User: An arginine sits in a loop at this site, with more basic residues and a hydrophobic helical surface nearby. The target is a bacterial TrfB transcriptional repressor domain-containing protein, and the binder is an antibody Fv. How should I read its mutants?

Target: MTEKQFEALAKLIRLRGGVSQEAARLVLVEGRQQVEVAAVLNTTPQAVANVIRRCKTAIELAKTVSDEPDER

Starting binder: VH: QVQLVESGPALVKPTQTLTLTCSFSGFSLSTGGVYVSWIRQPPGKALEWLALIEHDDYKFYSSSLKTRLTISKDTSKSQVVLTMTNMDPVDTATYYCAREYYDDDDDPSPFDLWGRGTLVTVSS VL: QPVLTQPPSASGTPGQRVTISCSGSSSNIDLFGASWYQQVPGTAPKLLIYGNNKRPSGVPDRFSGSKSATSASLAISGLQSEDEADYYCAALDLILGNLVVFGGGTKLTVL

This is the structural model for those sequences.
Amino acid sequence: MTEKQFEALAKLIRLRGGVSQEAARLVLVEGRQQVEVAAVLNTTPQAVANVIRRCKTAIELAKTVSDEPDER
Amino acid sequence: QVQLVESGPALVKPTQTLTLTCSFSGFSLSTGGVYVSWIRQPPGKALEWLALIEHDDYKFYSSSLKTRLTISKDTSKSQVVLTMTNMDPVDTATYYCAREYYDDDDDPSPFDLWGRGTLVTVSS
Amino acid sequence: QPVLTQPPSASGTPGQRVTISCSGSSSNIDLFGASWYQQVPGTAPKLLIYGNNKRPSGVPDRFSGSKSATSASLAISGLQSEDEADYYCAALDLILGNLVVFGGGTKLTVL
């Protein structure tokens, strides 16, 4: 996804610029592997997997709702 | 030391506009990751979230009440103001303001600090 | 109808373990987790649990929380008479525009 798409997604799920947001950006925007991202950011593979799962769940819910979510 | 205090009228007549002020101390709305919400509780009933505002002036309203609610802030006065139009006896409740504050973005925003609440009665 | 479903009441005797459930959905508890609030009658709510299972400073460790998919649970071990209160779960909800949603509350009686 693009940087702008990611910024909107991060806002929708209340990511606030911490490790979880950067982990999600590295995976979803830059296409890096979750295990690599966990090591680089000194976090766990489980934490990276969880934020990616949250992102994917939010994307699926947004597709079900109209293309105008209440908060982009 | 960190606190919020609600103020406003104890009695409002039907159709009138309610204005509530949340005055807080020991923290600032200019800090990222800080939100202030209004939540109400009718006597003997459950909590109901009304609105929130953050430092970037982002505002969210309860979908069922959004046409009646306006939230605003004055960061320099450490105040958040809620206005609710067309009051009705069913709007009788204790009104709370509450803070969401944390430095970890993995956890959804908890209401970690609440005001004592102010009872608003809507009656003829 | 509350978005999050809690049992309207629960009870236990001193020393017992009591659990309170909170049923939500993929748009709230699954995405954002849950928080729990204790309200002693006549007082403001107090945060007990945030981030599903984290306790703020000053909350005894006999209070614990958990989450499984779309549901959350509050557990109180070593039940004490001062635990008699109303308990509310809360979460953000993506479908309702990131609205904060509360459960209907559970009145806990200590017998």

Reply: Every structure and binding change here is a computational prediction, not an observation. Each mutant is compared with the baseline, the best design so far. Numbering is sequential along each chain; binder residues carry VH or VL, and unlabelled residues are the target's.

User: VL Leu94 rests against Leu12, Ala58 and Leu61, while VL Asn98 has no stable contact. Is binding better with VL p.Leu94Ile and p.Asn98Ser?

Reply: No, it is predicted to be about the same, so the baseline stays. VL Ile94 keeps those partners, and VL Ser98 hydrogen-bonds to Leu12 and Arg14. VH Asp105 loses contacts, perhaps cancelling the gain.

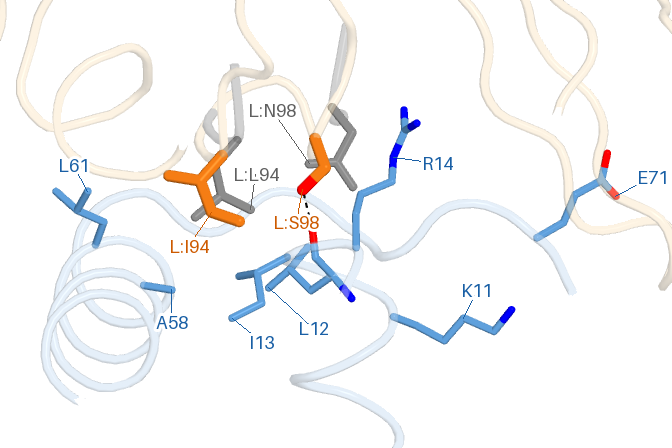
VL p.Leu94Ile and p.Asn98Ser, old side chains gray and new orange, with target Leu12, Arg14, Ala58 and Leu61 in blue. Throughout, dashed lines are the polar contacts of just the one model drawn; the description keeps to bonds found in a majority of the models.

User: VH Tyr35 lies against Arg16 and hydrogen-bonds to it. After VH p.Tyr35Glu, does binding go down?

Reply: No, predicted binding goes up, making this the baseline. VH Glu35 forms salt bridges with Arg14 and Arg16. A carboxylate probably suits this positive loop better than a neutral ring.

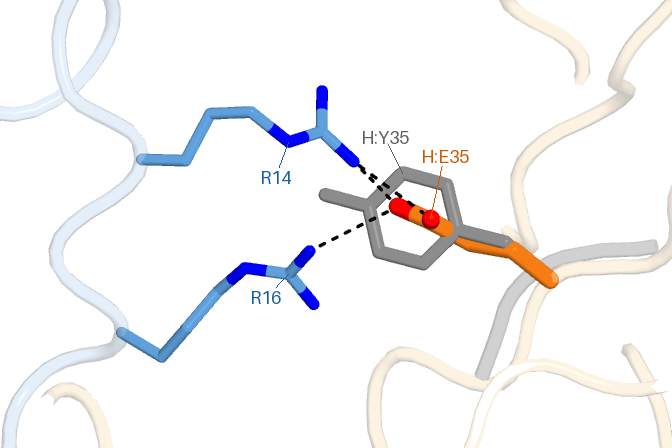
VH p.Tyr35Glu beside target Arg14 and Arg16.

User: VH Phe60 grazes Arg14, VL Ser27 grazes Leu61, and VL Leu94 meets Leu12, Ala58 and Leu61. Tell me whether VH p.Phe60Leu with VL p.Ser27Thr and p.Leu94Phe leaves binding better or worse.

Reply: Far worse in the prediction, with no reliable placement of the binder. The new ring may crowd the helices, but no contacts are available to confirm that.

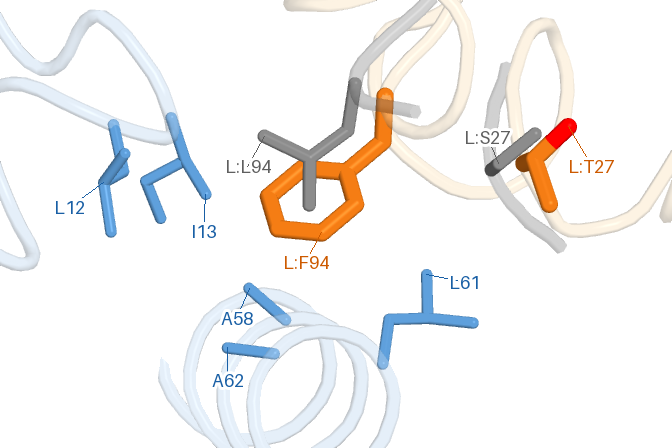
VL p.Leu94Phe and p.Ser27Thr near target Leu12, Ala58 and Leu61.

User: VH Glu54 pairs with Arg14, VH Phe60 grazes it, and VH Ser109 lacks a steady partner. Would VH p.Glu54Asp, p.Phe60Leu and p.Ser109Asn make a stronger or weaker candidate?

Reply: Weaker, the model suggests. VH Leu60 and VH Asn109 only brush the target, and VH Asp54 loses the salt bridge, probably because aspartate has the charge without the reach.

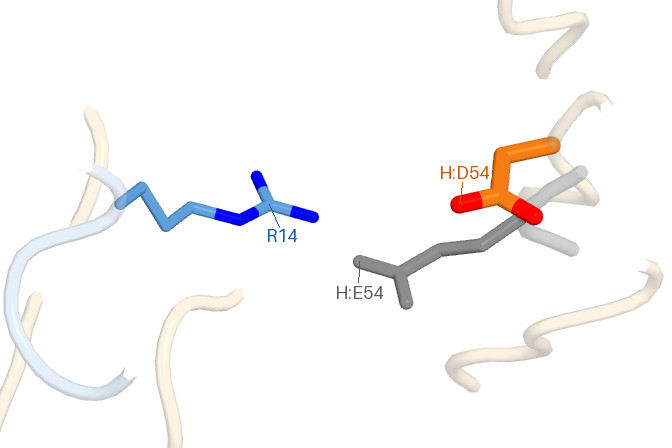
VH p.Glu54Asp with target Arg14.

User: VL Ile95 touches Val65. Is binding better with VL p.Ile95Leu?

Reply: No, computed binding is about equal, and the baseline stands. VL Leu95 also reaches Leu61, but VH Tyr102 loses its hydrogen bond to Arg16, possibly an even trade.

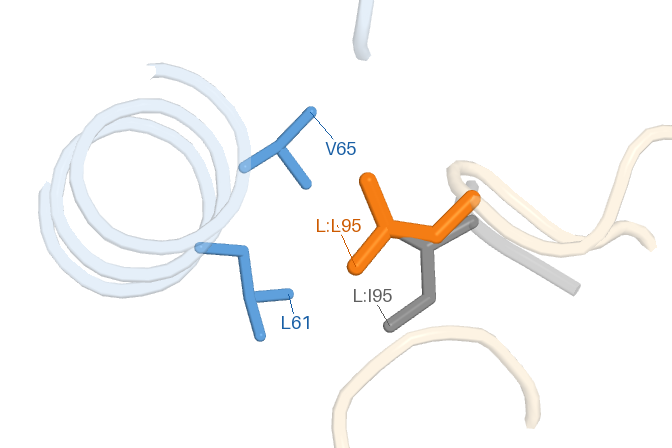
VL p.Ile95Leu beside target Leu61 and Val65.

User: VH Tyr102 hydrogen-bonds to Arg16, VL Asp30 salt-bridges Arg53, and VL Leu99 leans on Arg14. After VH p.Tyr102Ser with VL p.Asp30Asn and p.Leu99Val, does binding drop?

Reply: Yes, predicted binding drops. All three positions loosen or lose their contacts. Shorter side chains and a neutralized charge could each contribute.

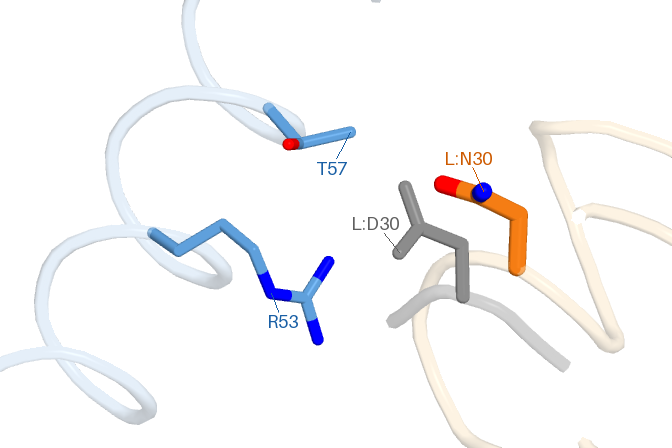
VL p.Asp30Asn near target Arg53 and Thr57.

User: VL Asp30 holds Arg53 through charge and backbone, and VL Leu94 contacts Leu12, Ala58 and Leu61. Do VL p.Asp30Tyr and p.Leu94Val leave binding better or worse?

Reply: Far worse, by prediction, and no dependable complex emerges. Removing the acid while shortening a hydrophobic side chain may weaken two footholds together.

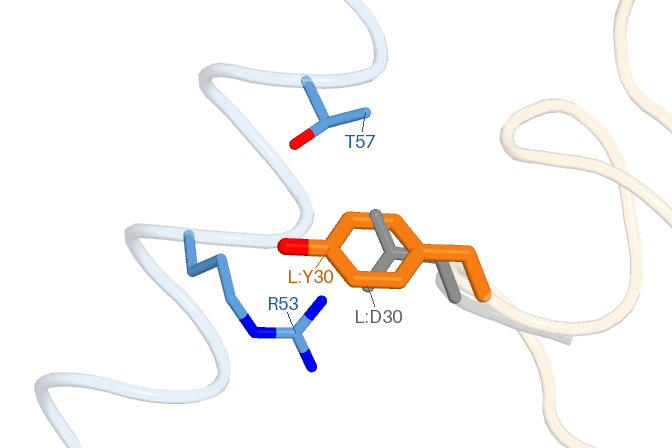
VL p.Asp30Tyr with target Arg53 and Thr57.

User: VH Asp105 touches Leu15 and Ser20 and hydrogen-bonds to the Gly18 backbone; VH Ser109 has no regular partner. Would VH p.Asp105Asn and p.Ser109Arg be stronger or weaker?

Reply: Weaker, as modelled. Neither new residue holds a contact. Making this binder loop less negative plausibly works against it at a basic site.

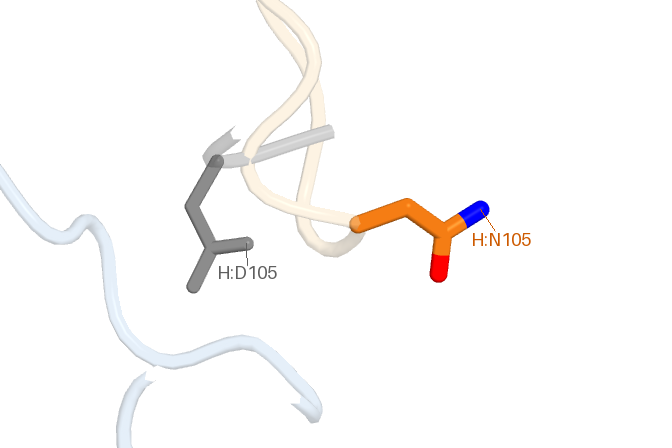
VH p.Asp105Asn, with the old binder laid onto the new pose and no target residue close enough to draw.

User: VL Phe32 sits against Ile13. Is binding better with VL p.Phe32Trp?

Reply: No, it is predicted to be worse. VL Trp32 keeps that packing and adds a hydrogen bond to the Ile13 backbone, so the contacts do not explain the decline.

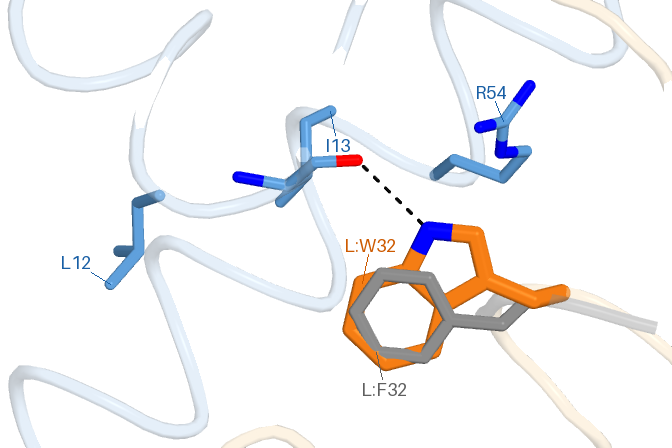
VL p.Phe32Trp near target Leu12, Ile13 and Arg54.

User: VL Ser27 skims Leu61, while VL Leu31 nestles against Arg54, Thr57 and Ala58. After VL p.Ser27Arg and p.Leu31Thr, does binding fall?

Reply: Yes, predicted binding falls sharply, with no trustworthy pose. Threonine may cover the helix poorly, and arginine may be repelled by the basic surface.

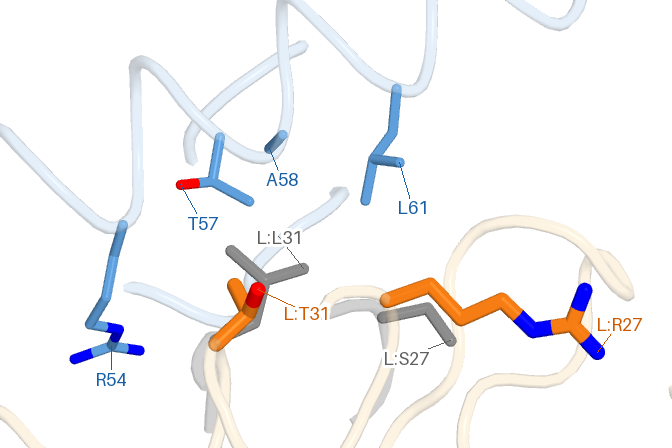
VL p.Leu31Thr and p.Ser27Arg with target Arg54, Thr57, Ala58 and Leu61.

User: VH Tyr102 holds Arg16, VL Leu92 hardly reaches Arg14, and VL Ile95 touches Val65. Tell me whether VH p.Tyr102Asn with VL p.Leu92Tyr and p.Ile95Leu is better or worse.

Reply: Better in the model, and all three carry forward. VL Tyr92 packs against Arg14, VL Leu95 adds Leu61, and Arg16 exchanges its VH Glu35 salt bridge for backbone hydrogen bonds from VH Asn102, VH Asp104 and VH Asp107. Since VL p.Ile95Leu alone is neutral, the changes around the arginines probably matter more.

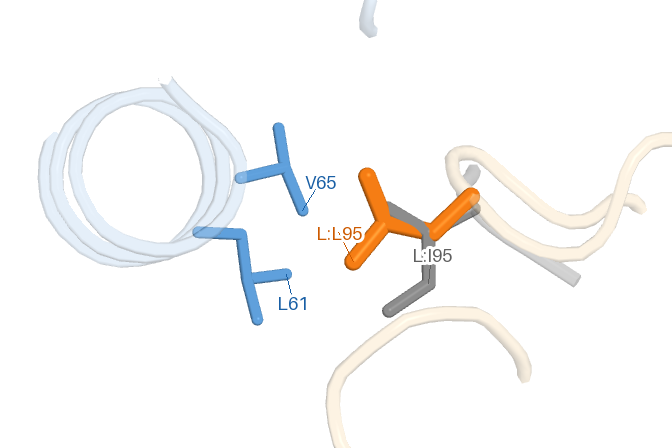
VL p.Ile95Leu with target Leu61 and Val65.

User: VL Leu94 still meets Leu12, Ala58 and Leu61, and VL Leu96 makes no lasting contact. Would VL p.Leu94Met and p.Leu96Lys be stronger or weaker?

Reply: Stronger, as predicted by the model, giving a new baseline. VL Met94 trades Leu12 for Ala62, VL Lys96 stays free, and VH Glu35 regains Arg16. Flexible methionine may fit the helix better, though its effect is not isolated.

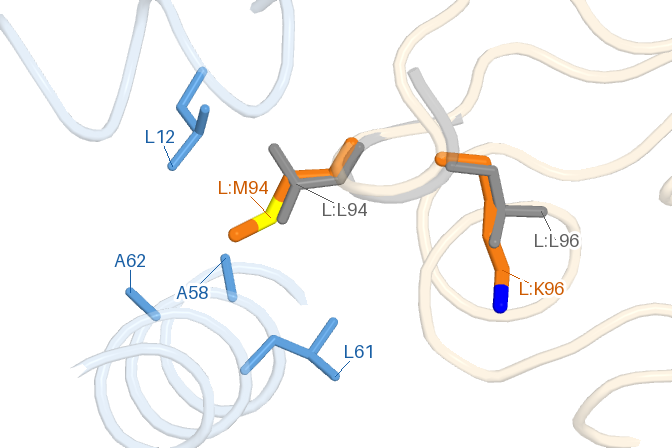
VL p.Leu94Met and p.Leu96Lys with target Leu12, Ala58, Leu61 and Ala62.

User: VH Glu54 now pairs with Lys11, Arg14 and Arg16, VH Asp105 grips the backbone between Arg16 and Gln21, and VL Tyr92 contacts Arg14. Is binding better with VH p.Glu54Tyr and p.Asp105Glu plus VL p.Tyr92Gln?

Reply: No, predicted binding is far worse. VH Tyr54 offers only a hydrogen bond to Arg14, VH Glu105 holds less of the loop, and VL Gln92 still meets Arg14. The lost salt bridges are a likely cause.

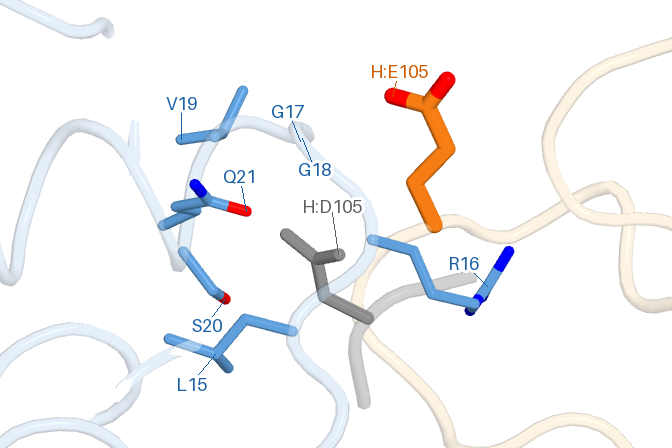
VH p.Asp105Glu beside target Leu15 through Gln21.

User: VH Glu54 has those salt bridges, and VL Leu31 covers Arg54, Thr57 and Ala58. After VH p.Glu54Asp and VL p.Leu31Tyr, does binding go down?

Reply: Yes, computed binding drops steeply. VL Tyr31 stays on the helix, but VH Asp54 merely brushes Lys11. The shorter acid is again suspect, although the bulky tyrosine may contribute.

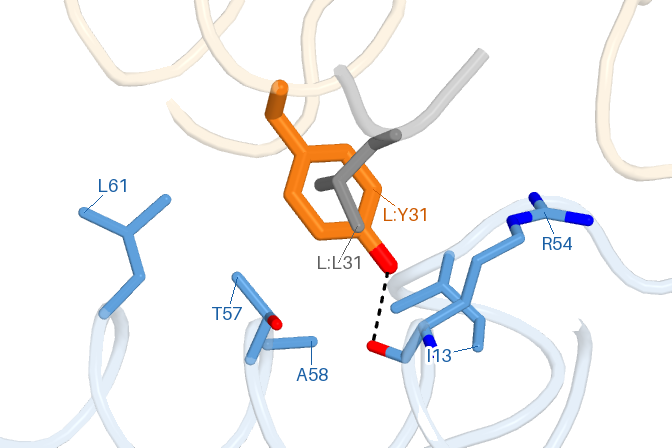
VL p.Leu31Tyr near target Ile13, Arg54, Thr57 and Ala58.

User: VH Asn102 now skims Arg14 and Arg16, VL Ser27 skims Leu61, and VL Leu99 presses on Arg14. Does VH p.Asn102Ser with VL p.Ser27Leu and p.Leu99Thr leave binding better or worse?

Reply: Far worse, the prediction says. VL Leu27 gains packing with Leu61, but VH Ser102 disengages, VL Thr99 scarcely reaches Arg14, and VH Asp105 loses hydrogen bonds. The looser hold on the loop probably outweighs the gain.

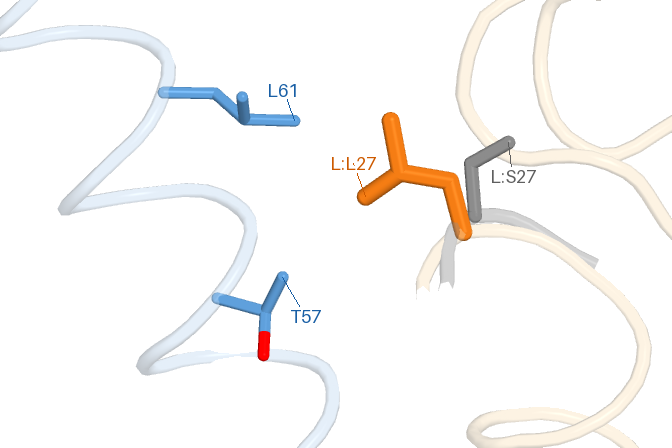
VL p.Ser27Leu near target Thr57 and Leu61, with the old binder laid onto the new pose.

User: VH Phe60 grazes Arg14, VL Tyr92 lies against it, and VH Asp105 grips the backbone around Gly18. Would VH p.Phe60Tyr and p.Asp105Gln with VL p.Tyr92Phe be stronger or weaker?

Reply: Stronger, by prediction, so this becomes the baseline. VH Tyr60 brushes Lys11 and Arg14, and VL Phe92 keeps its packing. VH Gln105 bonds only to the Arg16 backbone, while VH Asp106 picks up Gly18 and Val19, perhaps compensating. The contacts do not clearly explain the improvement.

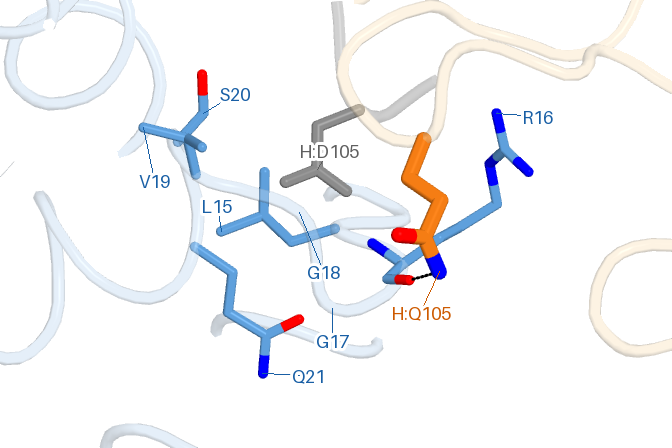
VH p.Asp105Gln beside target Leu15 through Gln21.

User: VH Ser109 brushes Arg16, VL Phe92 contacts Arg14, and VL Met94 covers Ala58, Leu61 and Ala62. Is binding better with VH p.Ser109Ile plus VL p.Phe92Leu and p.Met94Asp?

Reply: No, it is expected to be far worse, with no convincing docked arrangement. Burying a charge against a hydrophobic patch is a plausible cause, though the other mutations may share responsibility.

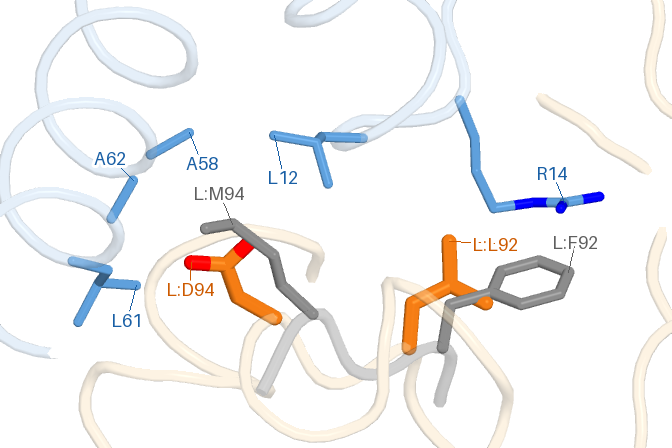
VL p.Met94Asp and p.Phe92Leu laid onto the earlier design's pose, near target Arg14, Ala58, Leu61 and Ala62.

User: Which design comes out best, and what does this target want?

Reply: The current baseline has a confidently modelled interface and far better predicted binding than the start. It carries VH p.Tyr35Glu, p.Phe60Tyr, p.Tyr102Asn and p.Asp105Gln, with VL p.Leu92Phe, p.Leu94Met, p.Ile95Leu and p.Leu96Lys.

Final binder: VH: QVQLVESGPALVKPTQTLTLTCSFSGFSLSTGGVEVSWIRQPPGKALEWLALIEHDDYKYYSSSLKTRLTISKDTSKSQVVLTMTNMDPVDTATYYCAREYNDDQDDPSPFDLWGRGTLVTVSS VL: QPVLTQPPSASGTPGQRVTISCSGSSSNIDLFGASWYQQVPGTAPKLLIYGNNKRPSGVPDRFSGSKSATSASLAISGLQSEDEADYYCAAFDMLKGNLVVFGGGTKLTVL

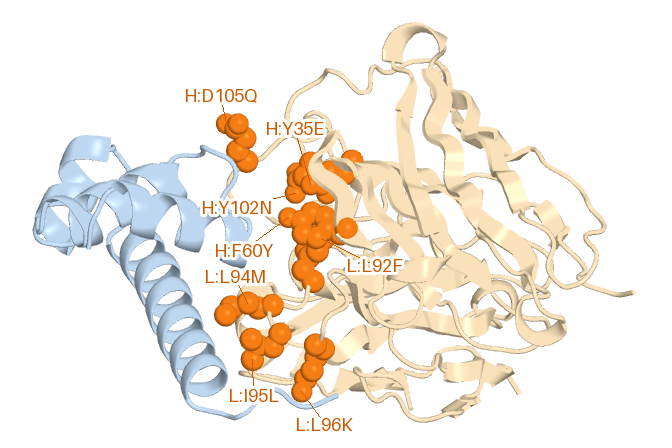
The whole final complex, target pale blue and binder pale orange, with side chains that differ from the start as orange spheres.

The predictions favor acids that reach the basic residues: VH Glu35 for Arg14, VH Glu54 for Lys11 and Arg14, and VL Asp30 for Arg53. Only VH Glu35 is isolated as a gain. They also favor VL Phe92 and VL Leu99 against Arg14, and a polar, mostly acidic stretch at VH 104 to 107 for hydrogen bonding from Arg16 to Ser20. Along the helices, they favor hydrophobic side chains: VL Leu31 and VL Phe32 around Ile13, and VL Met94 and VL Leu95 from Ala58 to Val65.

They argue against tryptophan at VL 32. Less certainly, because these mutations come in combinations, they discourage shortening VH Glu54, neutralizing it or VL Asp30, shrinking VL Leu31 or VL Leu99, adding arginine near this basic site, and placing a ring or a charge at VL 94.